Side-chain swaps in a minibinder against a Candida Pop8-like protein

The target was the Candida ribonucleases P/MRP subunit Pop8-like domain-containing protein.

Target sequence: MTEEITIHNTKLTSNIWYYMNLRIVPQPDIPLTNNNNTNLEESFNKIKIDPSIWKSLILKSMNKLYGLIGESIPFEILSQTTTTTTTTTHDNSIIIKIYKQDYEKFNNGLFSYIFSLNDYYGIDINCYIKIEKSGEFLGLVI

Starting binder sequence: SAELDRLERELERVLDELEARPSPALMRRVDRIKRRIADVARRLGSPDATERANRIVYRVLSRRARPGERPQDFLRRRRRAAQ

This is the structural model for those sequences.
């Protein structure tokens, strides 16, 4: 029984948590296939975004809209592993845990930053962070 | 609660069966059990129940994930295999 009394004593705070399933998506109205020589969609669907880059992108998105105050708002990436299997195509998504009181700020801030994957992965596609699912119950967000 | 314990065991059984014999029906059962767990936690109305419901689903999926695979990636892989 190593579950901390803190887990039970945070029962007053377990209703204060909120979970968001985030995915990096191409900016609307930008074709992923511009000509017959390149299939950017295929390249985009094969990348796997590193957790440190995810953290950086979330911080920049919040900074873009709210400045340093937004950057100071805490969040936790629930998946701490650095890799997924190379045989599995991923939708470039993560789940974050935030305080429920901050959900409006994340809801507004995350898509506000348009970024290119070129500097990270050599794919010149403009993207933003989209909230796919969110809620108080993690099981319904994953 | 005894209901959450039962749902946890049911989820584990269905996930084991899904791995052995993927099917859309089994994947729908997984989704339904996840909803039932959330519904039970909501009816109980306590922070402890909410935390336990969240921990159950995440833990059951994490134990079955491949090394380095996240629970959400596991579900996507299983859903894809079940099509």
């Amino acid at each position: 029984m190593t579950e901390e009394i803190t887990i039970h004593n945070t029962k007053l705070t377990s209703n204060i948590w909120y979970y968001m399933n985030l995915r990096i998506v191409p900016q609307p109205d930008i074709p992923l296939t511009n000509n017959n020589n390149t299939n950017l969609e295929e390249s985009f669907n094969k990348i796997k975004i590193d957790p440190s880059i995810w953290k950086s992108l979330i911080l920049k998105s919040m900074n873009k809209l709210y400045g340093l105050i937004g950057e100071s708002i805490p969040f936790e990436i629930l998946s701490q592993t650095t890799t997924t299997t190379t045989t599995t195509t991923h939708d470039n998504s993560i789940i974050i845990k935030i305080y429920k009181q901050d959900y409006e700020k994340f809801n507004n801030g995350l898509f506000s930053y348009i970024f290119s994957l070129n500097d990270y992965y050599g794919i010149d596609i403009n993207c933003y962070i989209k909230i796919e699912k969110s809620g108080e119950f993690l099981g319904l967000v994953i | 609660s005894a209901e959450l314990d039962r749902l946890e065991r049911e989820l584990e059984r269905v996930l084991d069966e899904l791995e052995a014999r993927p099917s859309p029906a089994l994947m729908r059962r997984v989704d339904r059990i996840k909803r039932r767990i959330a519904d039970v936690a909501r009816r109980l109305g306590s922070p402890d129940a909410t935390e336990r419901a969240n921990r159950i689903v995440y833990r059951v999926l994490s134990r079955r994930a491949r090394p380095g695979e996240r629970p959400q990636d596991f579900l996507r892989r299983r859903r894809r295999a079940a099509q």

All structures and changes in binding described here were computed predictions, and none was checked by experiment.

Round 1. The starting binder received V57→R and D73→E, and predicted affinity decreased. Binder V57, in helix 3, had rested against target G139, while D73, in helix 4, had only grazed target H90. The variant could not be placed reliably. A long, charged arginine may have fitted poorly against the glycine backbone, although this round did not separate the two swaps.

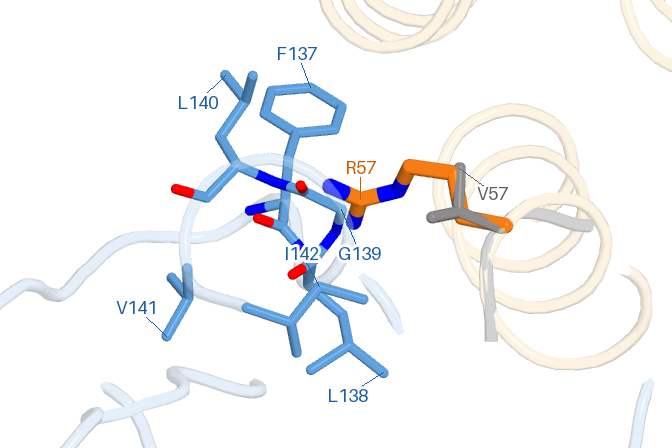
V57→R overlaid on the earlier pose beside target F137 to I142, with the old side chain gray, the new one orange and target residues blue. Dashes in these pictures mark polar contacts in a single prediction; some don't hold up in repeat predictions, and the text doesn't count them.

Round 2. With P47→L and R70→Q, the design ranked lower than the start. Binder P47, in helix 3, had lightly brushed target L12, S14 and N15, and the binder's loop residue R70 had hydrogen-bonded to the backbone of target S93. The shorter glutamine might have failed to reach that backbone, but no dependable pose was available to show this.

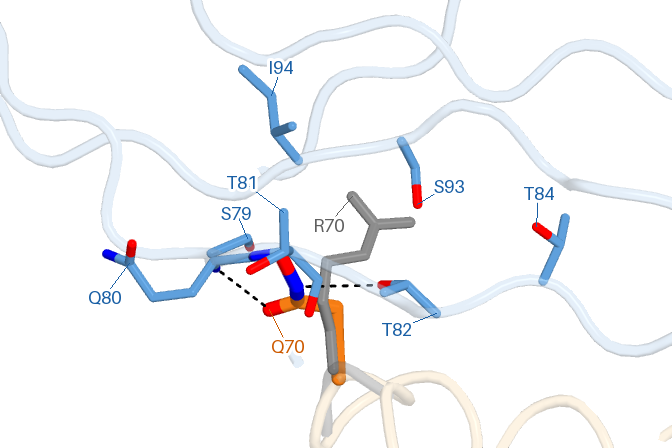
R70→Q near target S79, Q80, S93 and I94.

Round 3. The pair R42→F and N54→Y weakened the modelled interaction. Binder R42, in helix 2, had lain against target F137. Binder N54, in helix 3, had touched target F137 and L138 and hydrogen-bonded to the L138 backbone. The new arrangement was uncertain, but a bulky tyrosine would probably struggle to reproduce the bond made by a compact amide.

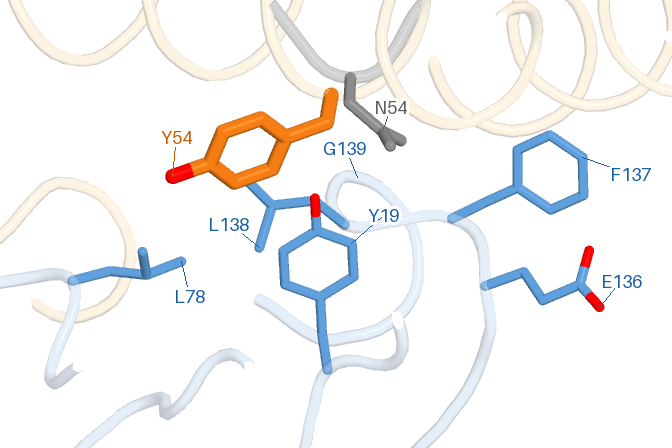
N54→Y overlaid on the earlier pose, with target E136, F137, L138 and G139.

Round 4. Two swaps in helix 4, Q72→R and R76→K, were computed to be unfavorable. Binder Q72 had leaned on target I95 and I142, whereas R76 had no lasting partner. Bringing a charge up to these isoleucines was a plausible cause, though the variant's own contacts could not be established.

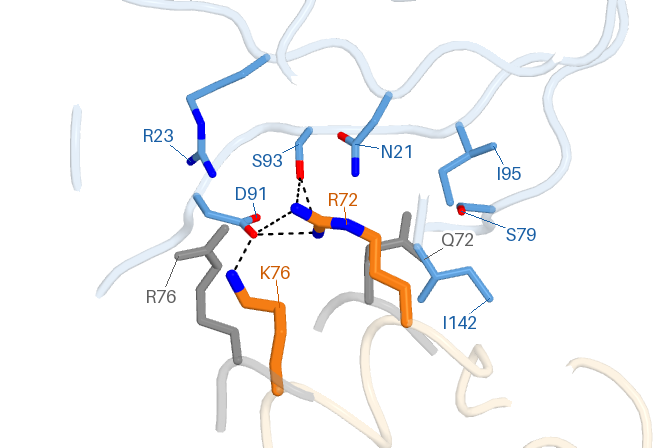
Q72→R and R76→K, with target D91, S93, I95 and I142.

Round 5. Predicted affinity decreased with A38→E and D48→E. Binder A38, in helix 2, had nestled against target F137 and L140, while D48, in helix 3, had made no regular contact. No trustworthy pose emerged. Glutamate at position 38 would have put both bulk and charge against a hydrophobic patch, which may account for the loss.

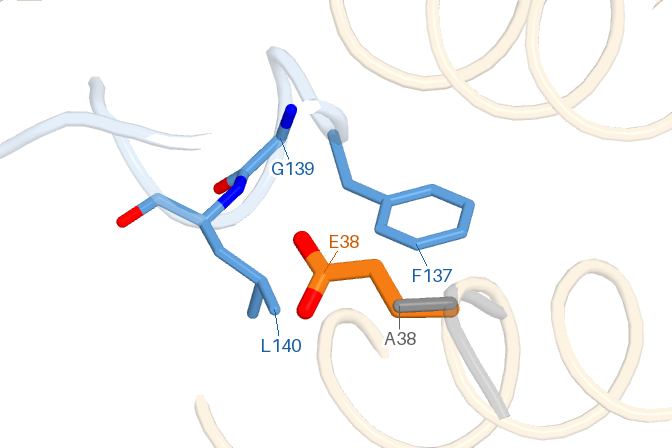
A38→E overlaid on the earlier pose, with target F137, G139 and L140.

Round 6. A variant carrying R42→Y and E51→L ranked worse than the start. Binder E51, in helix 3, had not engaged the target consistently, but R42 had met the ring of target F137. As in round 3, an aromatic residue at position 42 came with an unresolved pose. A flexible chain may have suited that spot better, but each round included a second swap.

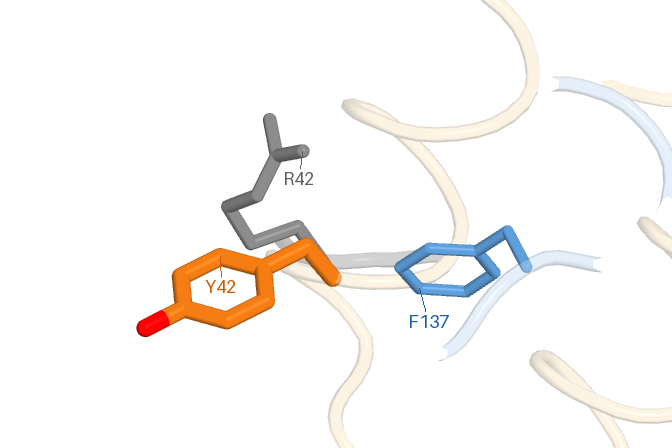
R42→Y beside target F137.

Round 7. After L61→K and R77→K, the modelled interaction got weaker. Binder L61, in helix 3, had made a hydrophobic contact with target I142, and R77, in helix 4, had no persistent one. The variant's placement was unclear, but a charged lysine seemed a poorer neighbor for isoleucine than leucine had been.

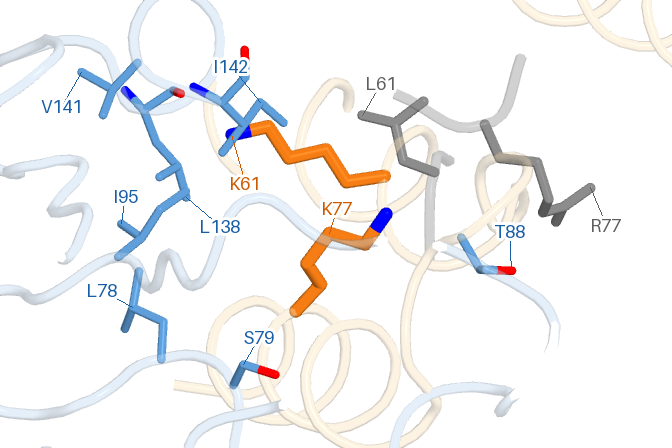
L61→K and R77→K overlaid on the earlier pose, with target L78, I95, L138 and I142.

Round 8. The charge reversals E12→R and R55→E left the ranking about the same. Neither binder position, in helices 1 and 3 respectively, held a stable contact with the target before or after, which probably explains the tolerance. The starting binder remained the best design so far.

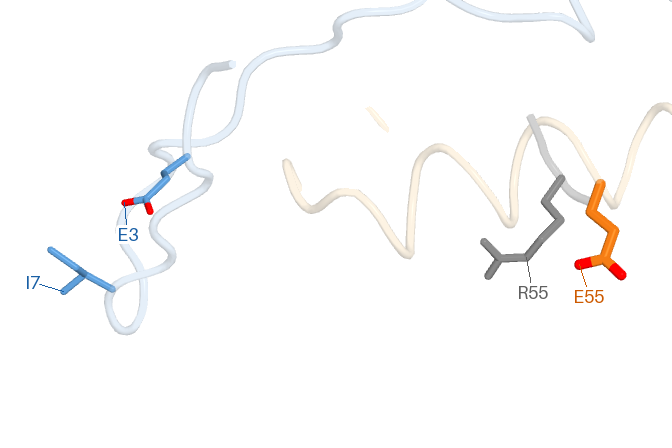
R55→E, with target E3 and I7.

Round 9. Combining A38→M with R42→K was computed to be unfavorable. Both original binder residues had touched target F137, and A38 had also met target L140. The new contacts could not be assigned. Methionine is hydrophobic, so this result and round 5 suggested a size limit at position 38, although the lysine could also have contributed.

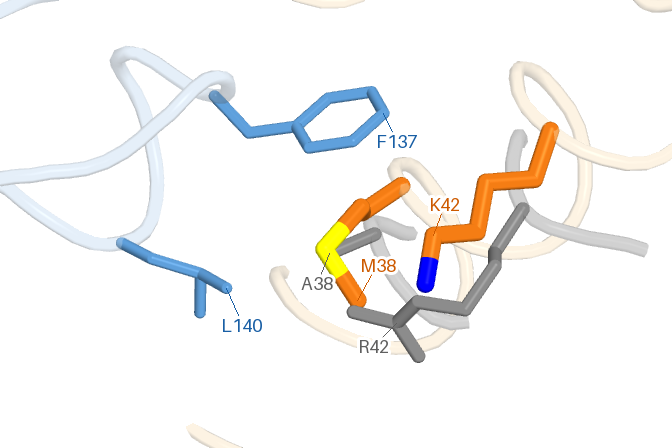
A38→M and R42→K beside target F137 and L140.

Round 10. On its own, D73→E left predicted affinity essentially unchanged, and it was not kept. The binder's aspartate had only skimmed target H90, and the glutamate variant's pose was uncertain. The neutral result pointed to V57→R as the likelier source of the decrease in round 1.

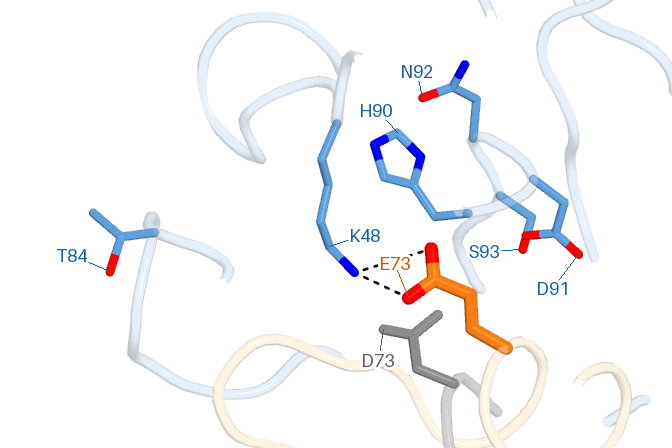
D73→E near target H90, D91, N92 and S93.

Round 11. The design with A38→L and R80→K ranked lower than the start and could not be positioned with confidence. Binder R80, in helix 4, had lacked a steady partner, so suspicion again fell on position 38. Leucine may have been too large for the space that alanine occupied against target F137 and L140.

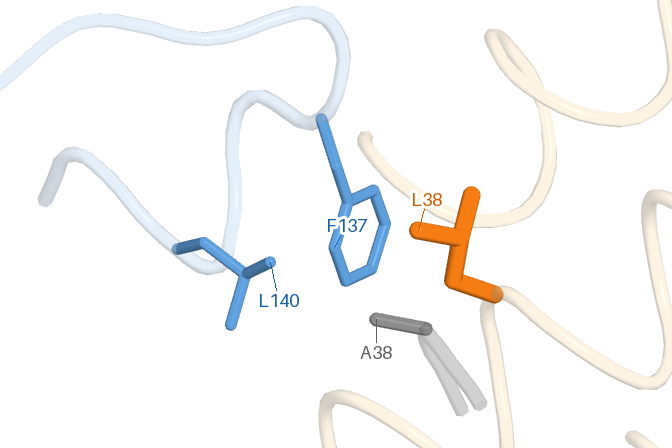
A38→L beside target F137 and L140.

Round 12. With the single swap Y58→L, predicted affinity increased greatly. This binder residue, in helix 3, lay against target L138 both as tyrosine and as leucine, but the binder shifted on the target. Leucine may have allowed a better seating on this hydrophobic surface, though the unchanged partner did not explain so large a gain. The variant became the best design so far.

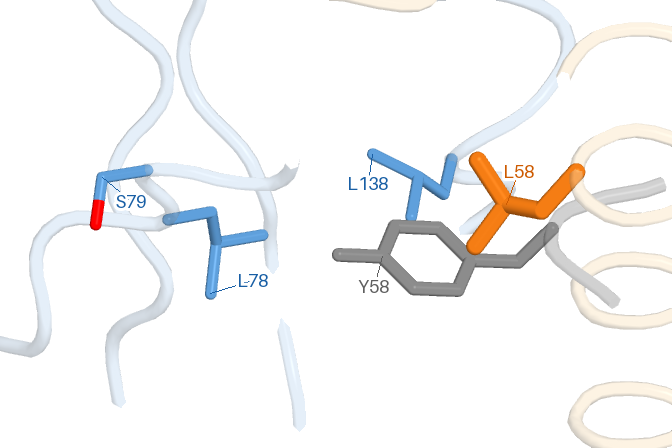
Y58→L, with target L78, S79 and L138.

Round 13. Adding P47→T and L58→W to that design made the modelled interaction stronger. In the shifted pose, binder P47 had rested on target S14. Threonine instead hydrogen-bonded to the backbone of target S14 and N15 and sat against N15. Binder W58 kept the contact with target L138 and extended to L78 and I142. Elsewhere, binder E51 gained packing and a hydrogen bond with target W17, binder N54 gained a hydrogen bond to the target E136 backbone, and binder Q72 lost touch with target I142. Either the broader hydrophobic coverage or the new polar bonds could have helped, and the fit of tryptophan argued against size alone having been tyrosine's drawback. Both swaps were carried forward.

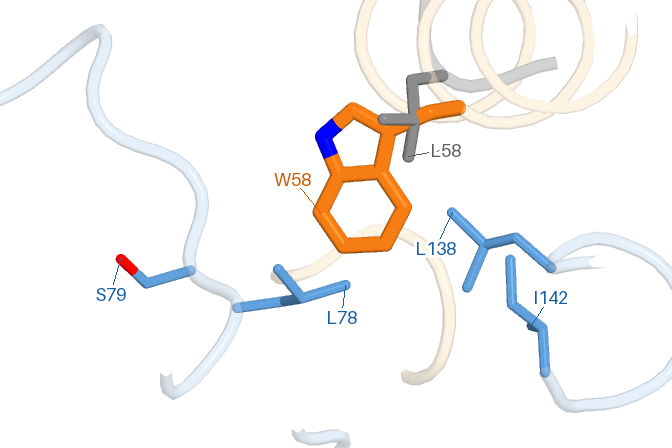
L58→W, with target L78, S79, L138 and I142.

Round 14. The swaps T47→A and R59→L gave a variant that ranked higher than the round 13 design. Binder A47 still touched target N15 but lacked threonine's hydrogen bonds, and binder E51 lost its interactions with target W17. Binder position 59, in helix 3, had no consistent contact as either arginine or leucine. The contacts therefore did not explain the gain. Alanine's greater preference for helices was one possibility, but neither swap was tested alone. Both were kept in the best design so far.

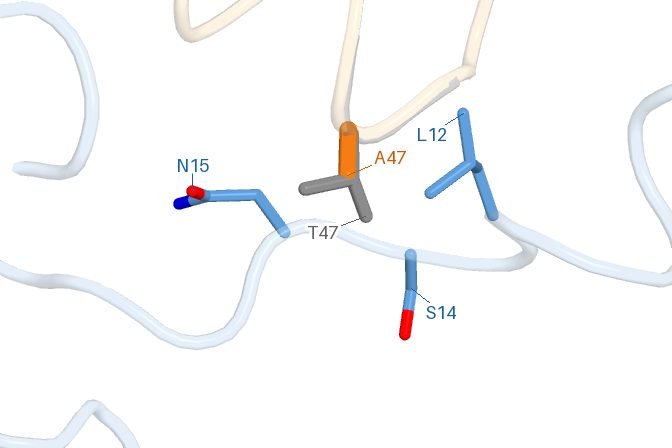
T47→A near target L12, S14 and N15, with the old binder overlaid on the new pose.

Round 15. Relative to the round 14 design, R70→F and R80→T decreased predicted affinity. Binder R70 had formed a salt bridge with target D91 and a hydrogen bond to the target S93 backbone. Phenylalanine could make neither and settled against target L78, S79 and I94, while binder position 80 stayed without a regular partner. Binder L61, P71 and R76 picked up contacts with target I142, Q80 and D91, respectively, and binder L75 parted from target I142. The added packing apparently did not repay the lost interactions, and the swaps were dropped.

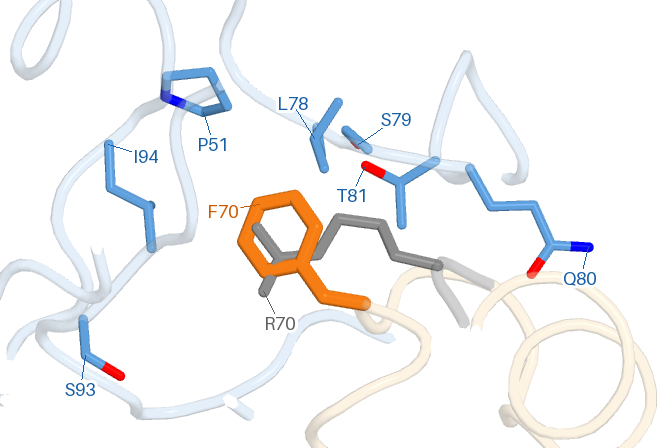
R70→F among target L78, S79, Q80, S93 and I94.

Round 16. With A38→F and V57→L, the variant ranked far worse than the round 14 design. Binder A38 had fitted against target F137 and L140, and binder V57 against target G139. No reliable pose was obtained. Enlarging both side chains probably crowded this short stretch of the target, consistent with earlier swaps at these positions, although their separate effects were unknown.

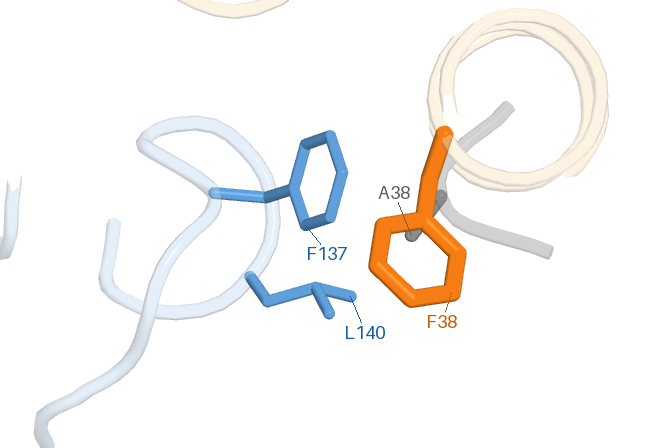
A38→F beside target F137 and L140.

The best design overall came from round 14. It differed from the start by P47→A, Y58→W and R59→L, ranked far better, and had a confidently predicted interface.

Final binder sequence: SAELDRLERELERVLDELEARPSPALMRRVDRIKRRIADVARRLGSADATERANRIVWLVLSRRARPGERPQDFLRRRRRAAQ

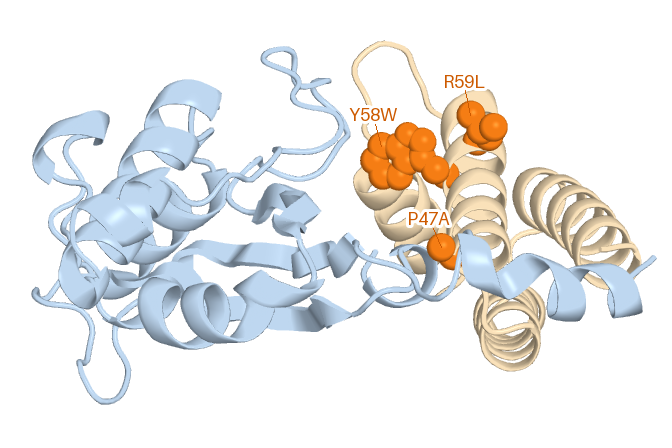
The whole final complex, with the target pale blue, the binder pale orange and the side chains that differ from the start as orange spheres.

The predictions favored a binder whose helices 2 and 3 fitted closely around target E136 to L140. Binder A38, A41, R42, T50 and N54 surrounded target F137, binder R35 and A38 met target L140, and binder V57 covered target G139. Hydrogen bonds ran from binder K34 to the backbone of target G139, and from binder N54 to that of target E136 and L138. The clearest preference was at binder position 58, facing target L138, where hydrophobic leucine ranked far above tyrosine. Tryptophan, introduced alongside another swap, also reached target L78 in the final model.

Around this core, the predictions favored arginine at binder position 70, bonding to target D91 and S93, and a small residue at position 47, beside target N15. Binder Q72 and L75 covered target I95 and I142. The changes to avoid, all inferred from paired swaps, were larger side chains at binder positions 38 and 57, replacement of R42, N54 or R70, and positive charge at positions 61 and 72, which had faced target isoleucines.